The target is an ACB domain-containing protein from Mucorales fungi.

Target sequence: MSAIPSHVSERYINSRYNKALNIVQHLSASSSVQPTKEEKLELYALYKQVSHGNVNTPRPGMFDLVGKAKWDAWKNQESMAAIEAKYRYVDLLLRVASEVSVIKGFFD

Starting nanobody, numbered sequentially along the chain: EVQLVESGGGLVQAGGSLRLSCAASGSIDDILLMGWYRQAPGKQRVVVASIKDNGSTYYSNSVKGRFTISRDNAKNTVYLQMNSLKPEDTAVYYCWLLDELLNSYWGQGTQVTVSS

A model of the two together, with the target as the first chain:
Amino acid sequence: MSAIPSHVSERYINSRYNKALNIVQHLSASSSVQPTKEEKLELYALYKQVSHGNVNTPRPGMFDLVGKAKWDAWKNQESMAAIEAKYRYVDLLLRVASEVSVIKGFFD
Amino acid sequence: EVQLVESGGGLVQAGGSLRLSCAASGSIDDILLMGWYRQAPGKQRVVVASIKDNGSTYYSNSVKGRFTISRDNAKNTVYLQMNSLKPEDTAVYYCWLLDELLNSYWGQGTQVTVSS
Repeated sequence: MSAIPSHVSERYINSRYNKALNIVQHLSASSSVQPTKEEKLELYALYKQVSHGNVNTPRPGMFDLVGKAKWDAWKNQESMAAIEAKYRYVDLLLRVASEVSVIKGFFD
Repeated sequence: EVQLVESGGGLVQAGGSLRLSCAASGSIDDILLMGWYRQAPGKQRVVVASIKDNGSTYYSNSVKGRFTISRDNAKNTVYLQMNSLKPEDTAVYYCWLLDELLNSYWGQGTQVTVSS
């Protein structure tokens, strides 16, 4: 079941996703507003689903806690279509940046 | 903990060249982006160039055509070849790394001084 509204085109979603990737880099380098650890994992997982599709590596071993968290987050996105993952990435970034009105303006 | 070690800075005459290196070490997972920022005295730190894990590059307008960024993924190392250097390139150059979890790491900086 897609979260994408029926009136939204793939071209629109792709354009917003590309803008979101650039904005995330700027936020990471220079902004006081940062995602939580959980939000970073979800952004990572959606990015991986877009870029690499379903998880395709073995789950990391006992002592790699960060690697297991990343793998589990990516696995949780399994079978999500790339266009759906792009839409959800932008939606999550906007929720993270809810107090930064200029970021919302970049998507309008 | 991630550590970034810059090298290759120094004093060079205008028109000369320098190559900066930055090696990432420590508890690095996958790197999304590596790049270089610079800060001239009394100025804000600004982007110079960056390179993504897929090889895509970005250059600020002030360095396009003169600087080349490249990356050795096996060594987690990024390079900045700086040609045709100008006095206005004088700054502290900082290596920057963004990992796949959007954690940002900075080097201590390396001084580049371009004299006429």

Every structure and binding change here comes from computer prediction, with nothing measured at the bench.

Does swapping the binder's serine 104 to lysine favour complex formation? No, it is predicted to disfavour it. Ser104, in the CDR3 loop, hydrogen bonds to the backbone of the target's Ser28, and with lysine the model cannot place the binder confidently. A short side chain may be what allows that close approach to the target's helix.

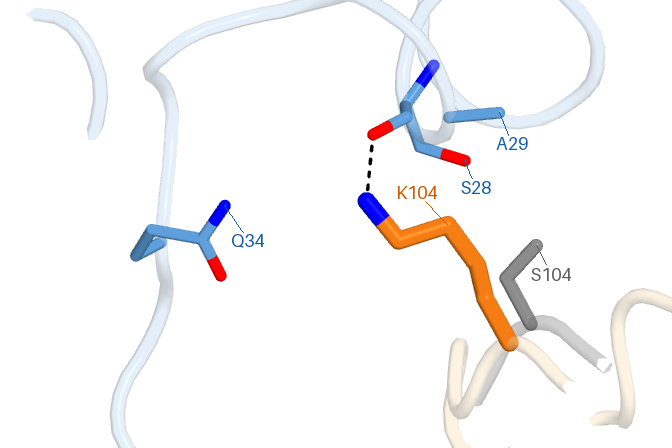
Serine 104 to lysine, with the old side chain in gray, the new one in orange, and target residues Ser28, Ala29 and Gln34 in blue. The close-ups each come from a single predicted structure, whose polar contacts are dashed; only those that persist from model to model count as bonds in the text.

What does lysine 52 to leucine, in CDR2, do to binding strength? Predicted strength stays about the same. The lysine only grazes the target's Asn22 and Gln25, and the leucine is just as tentative against Leu21 and Gln25. Elsewhere, the binder's Asp53 gains packing and a hydrogen bond with target Tyr47, while its Leu102 loses contact with Val24. These shifts may cancel, and the swap is set aside.

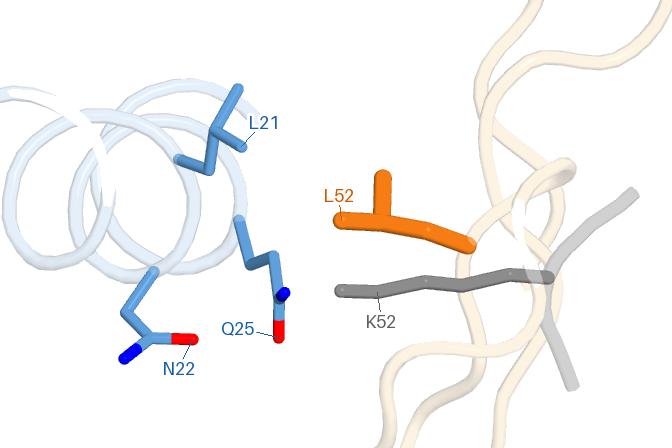
Lysine 52 to leucine, near the target's Leu21, Asn22 and Gln25.

Is there any binding penalty from glutamate 100 to tyrosine? Yes, a large one is predicted. Glu100 in CDR3 lies against the target's Tyr44 and forms salt bridges with Lys48 and Lys70. The tyrosine variant has no reliable pose, plausibly because a neutral ring cannot pair with those positive charges.

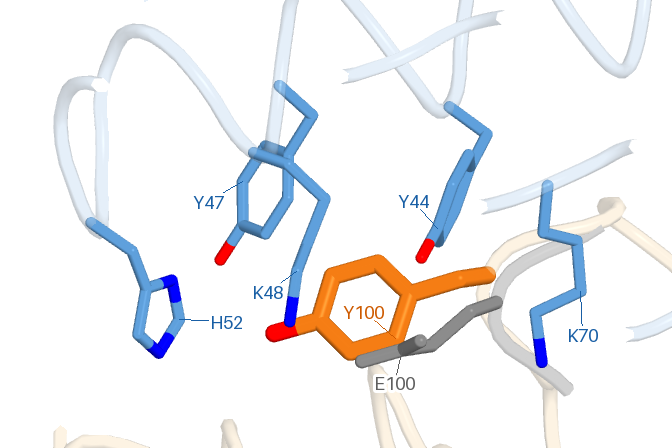
Glutamate 100 to tyrosine, among the target's Tyr44, Tyr47, Lys48, His52 and Lys70.

Can we order aspartate 30 to tyrosine without worrying about losing binding? No, binding is expected to drop. Asp30 in CDR1 only brushes the target's Lys70, yet its replacement leaves the binder's position uncertain. So faint a contact explains little, though an acid can attract a lysine from some distance.

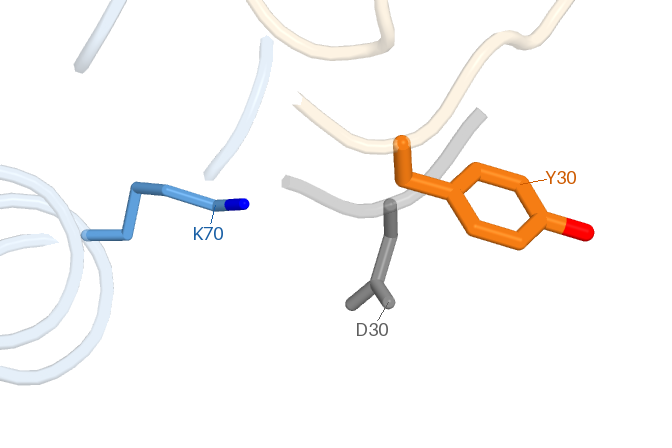
Aspartate 30 to tyrosine, beside the target's Lys70.

How does glutamate 100 to tryptophan affect recognition of the target? Recognition suffers in the prediction. Tryptophan offers a broad surface that could in principle lie against target Tyr44, but it has no charge for Lys48 or Lys70, and no convincing complex emerges.

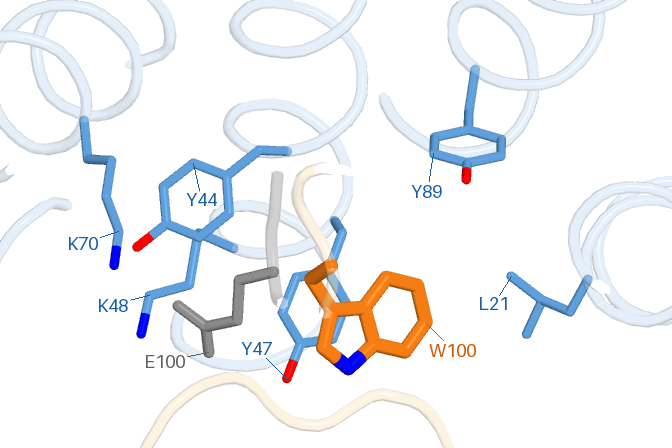
Glutamate 100 to tryptophan, with target residues including Tyr44, Tyr47, Lys48 and Lys70.

Would glutamate 100 to glutamine be worth keeping? No, predicted binding declines sharply, and the model again fails to settle on a pose. Glutamine is nearly the same size and shape as glutamate and can still hydrogen bond, so bulk is an unlikely culprit. What all the replacements here lack is the negative charge facing the target's lysines.

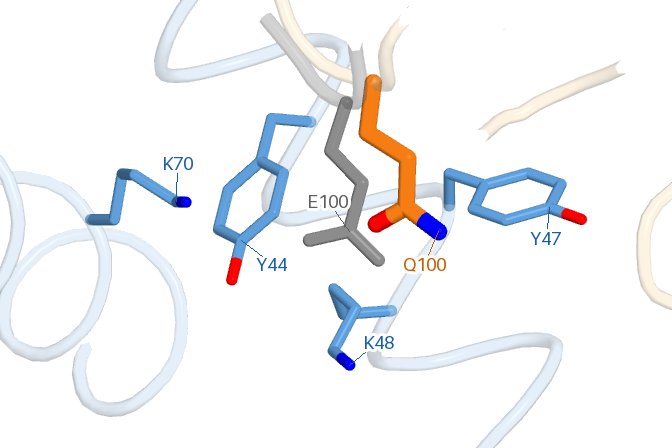
Glutamate 100 to glutamine, among the target's Tyr44, Tyr47, Lys48 and Lys70.

Is the complex favoured or disfavoured by leucine 102 to phenylalanine? Disfavoured, according to the model. Leu102 in CDR3 nestles against the target's Val24 and Lys40, while the phenylalanine variant cannot be positioned with confidence. Both side chains are hydrophobic, which suggests that the trouble is fitting a larger, flat ring.

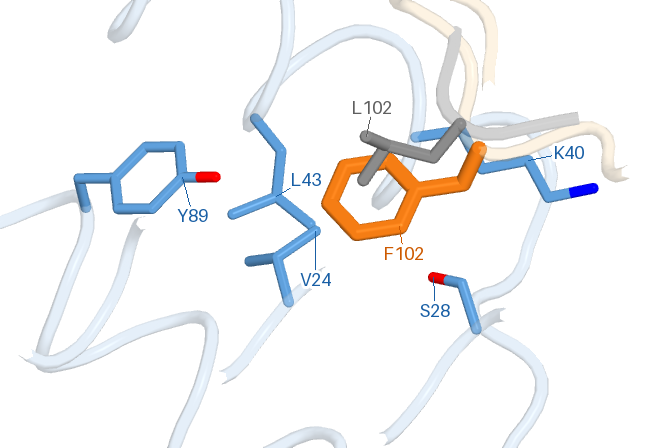
Leucine 102 to phenylalanine, with the target's Val24, Ser28, Lys40, Leu43 and Tyr89.

What is the impact of leucine 98 to phenylalanine on binding strength? The computed strength falls steeply. Leu98, also in CDR3, rests on Gln25 and Ser28 of a target helix. With phenylalanine there is no dependable pose to inspect, but a rigid ring may well be too much for this spot.

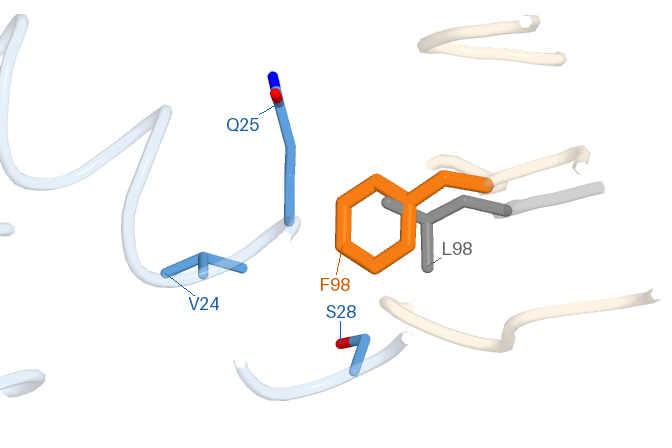
Leucine 98 to phenylalanine, against the target's Val24, Gln25 and Ser28.

Does aspartate 30 to alanine carry a penalty? It does in the prediction, and the binder's placement becomes uncertain. Since a small side chain falls short just as a large one did, crowding is a poor explanation. The aspartate's charge near target Lys70 probably matters more than its light contact implies.

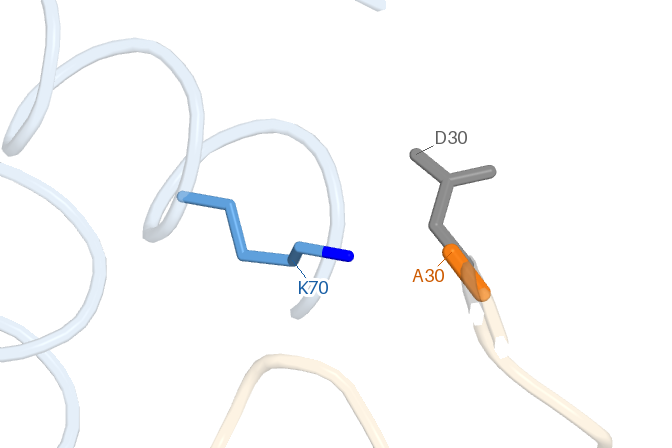
Aspartate 30 to alanine, beside the target's Lys70.

Could we order tyrosine 58 to arginine without fear of losing binding? Yes, predicted binding improves greatly. Tyr58 in CDR2 has no lasting contact with the target, whereas the arginine lies against Asn22 and hydrogen bonds to it. Its long reach and hydrogen bond donors seem well suited to that exposed amide.

The change also spreads. The binder's Leu32 and Lys52 now pack against target Leu21, and its framework Tyr37 hydrogen bonds to Gln25, although Glu100 gives up its salt bridge with Lys70. Arg58 joins the working design for the rounds that follow.

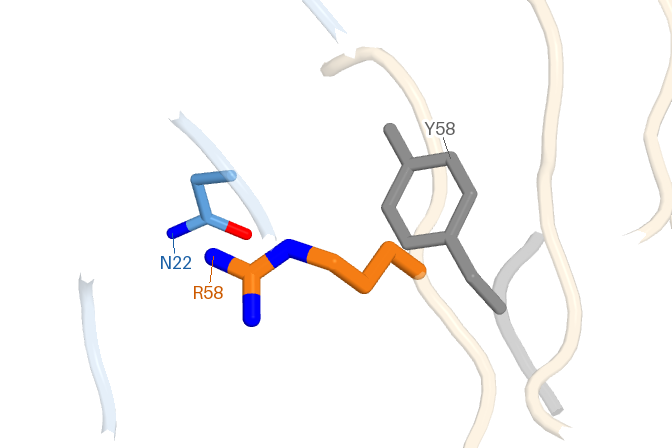
Tyrosine 58 to arginine, next to the target's Asn22.

With Arg58 in place, what does glutamate 100 to glutamine do to recognition? Modelled recognition suffers badly. In the working design, Glu100 still leans on target Tyr44 and pairs with Lys48, and the neutral amide yields no trustworthy pose. The added contacts elsewhere apparently cannot make up for the missing charge.

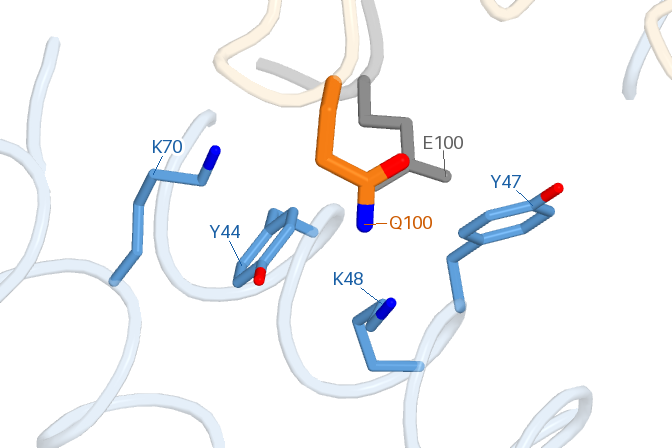
Glutamate 100 to glutamine, with the variant laid onto the earlier design's pose, near the target's Tyr44, Tyr47, Lys48 and Lys70.

If we adopted leucine 98 to aspartate, would it earn its place? No, binding is predicted to decline steeply. Leu98 now rests on target Ser28, and the aspartate variant has no well-defined pose. Burying a charge there would be costly. Together with the phenylalanine result, this suggests a need for a nonpolar side chain of moderate size.

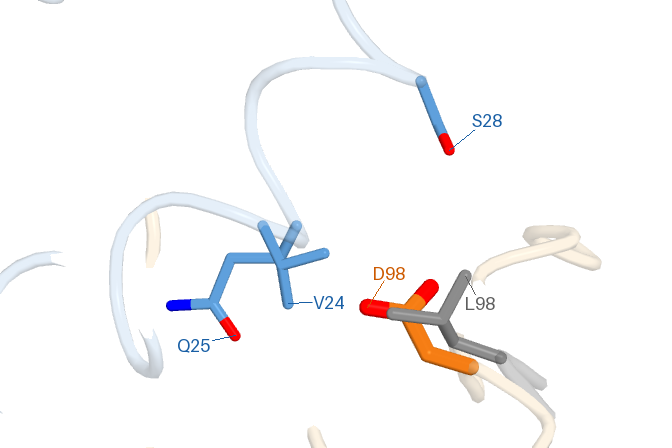
Leucine 98 to aspartate, against the target's Val24, Gln25 and Ser28.

Does glutamate 100 to tryptophan favour the complex in this working design? It is strongly disfavoured in the model. The swap removes the acid that pairs with target Lys48, and the binder cannot be placed reliably. Once more, aromatic surface looks like a poor substitute for charge.

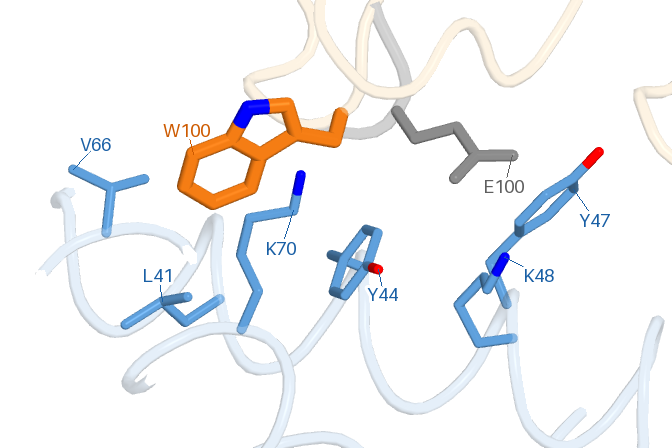
Glutamate 100 to tryptophan, with target residues including Tyr44, Tyr47, Lys48 and Lys70.

How does binding strength respond to leucine 102 to phenylalanine now? It is predicted to decrease by a wide margin. Leu102 here touches the target's Leu43 as well as Val24 and Lys40, while phenylalanine leaves the pose unresolved. A pocket that fits leucine snugly could account for the ring faring poorly in both designs.

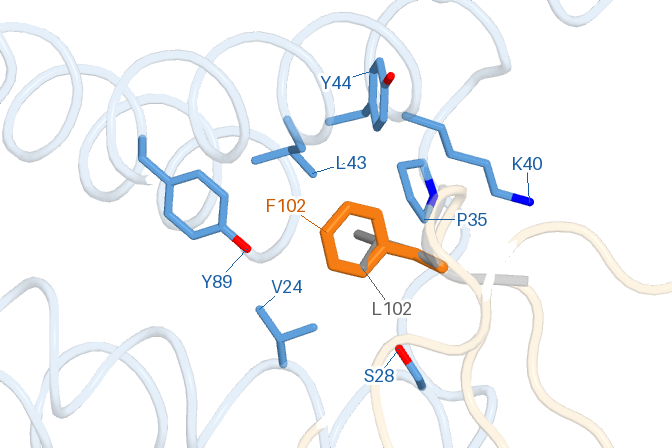
Leucine 102 to phenylalanine, with target residues including Val24, Lys40 and Leu43.

Any binding cost from arginine 58 to phenylalanine? Yes, the model predicts one. Phenylalanine makes no stable contact with the target, so the hydrogen bond and packing with Asn22 disappear. The binder's Leu32 and Lys52 also let go of target Leu21, and its Tyr37 loses the bond to Gln25, while Glu100 regains its salt bridge with Lys70. This reverses the contact changes that came with arginine, which supports the idea that Arg58 holds this side of the binder against the helix.

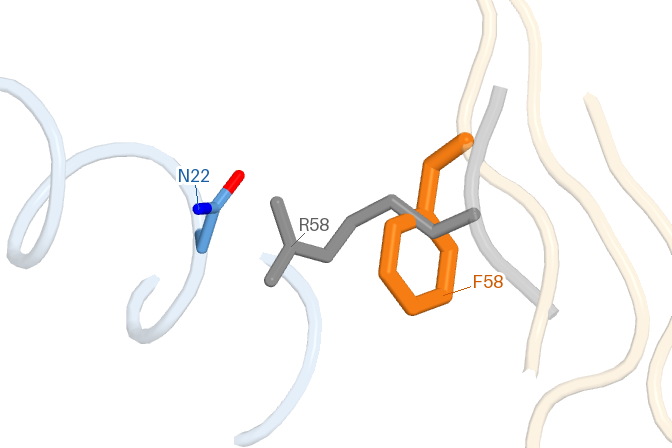
Arginine 58 to phenylalanine, next to the target's Asn22.

Is it safe to order lysine 52 to leucine alongside Arg58? Yes, binding is expected to improve. Lys52 already packs against the target's Leu21, and leucine keeps that contact with a fully nonpolar side chain. The binder's Glu100 recovers its salt bridge with Lys70, while its Leu32 slips off Leu21. The same swap made little difference earlier, perhaps because position 52 only sits firmly on Leu21 once Arg58 is present. Leu52 is carried forward.

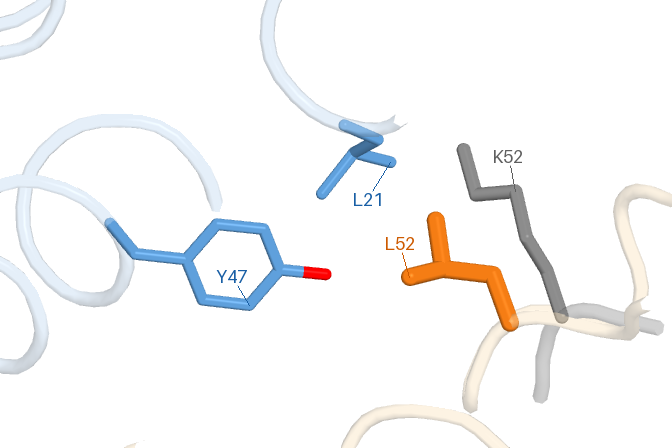
Lysine 52 to leucine, with the target's Leu21 and Tyr47.

The best design overall combines tyrosine 58 to arginine with lysine 52 to leucine. It is predicted to bind far better than the starting nanobody, though its modelled interface is only moderately confident.

Final sequence: EVQLVESGGGLVQAGGSLRLSCAASGSIDDILLMGWYRQAPGKQRVVVASILDNGSTRYSNSVKGRFTISRDNAKNTVYLQMNSLKPEDTAVYYCWLLDELLNSYWGQGTQVTVSS

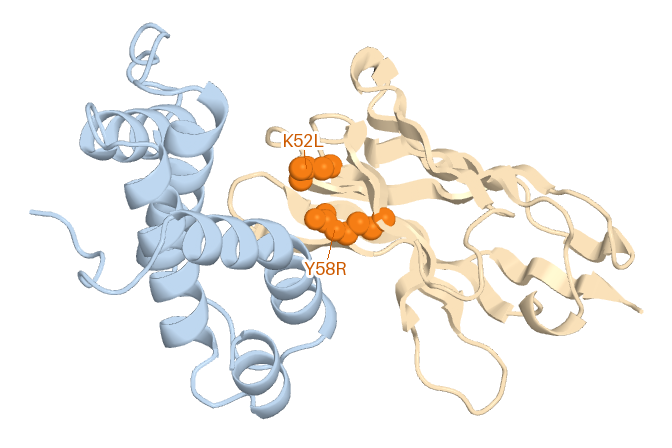
The final complex, with the target in pale blue, the binder in pale orange, and the side chains that differ from the start as orange spheres.

So what does this target want? The predictions favour acids facing its lysines. The binder's Glu100 is the clearest case, and in the final model it pairs with target Lys70, as do Asp29 and Asp30. They also favour leucine at binder positions 98 and 102, the first against the target's Ser28 and the second among Val24, Lys40 and Leu43. In CDR2, the preference is for arginine at 58, hydrogen bonding to target Asn22 and the Asn18 backbone, with leucine at 52 on Leu21. Serine at 104 suits the backbone of target Ser28.

The binder's Leu32, Tyr37, Ser50, Asp53, Trp96, Leu101, Asn103 and Trp106 complete the modelled interface, but were never varied. The swaps to avoid, on these predictions, are those that neutralise position 30 or 100, put an aromatic ring at 58, 98 or 102, or bring in aspartate at 98 or lysine at 104.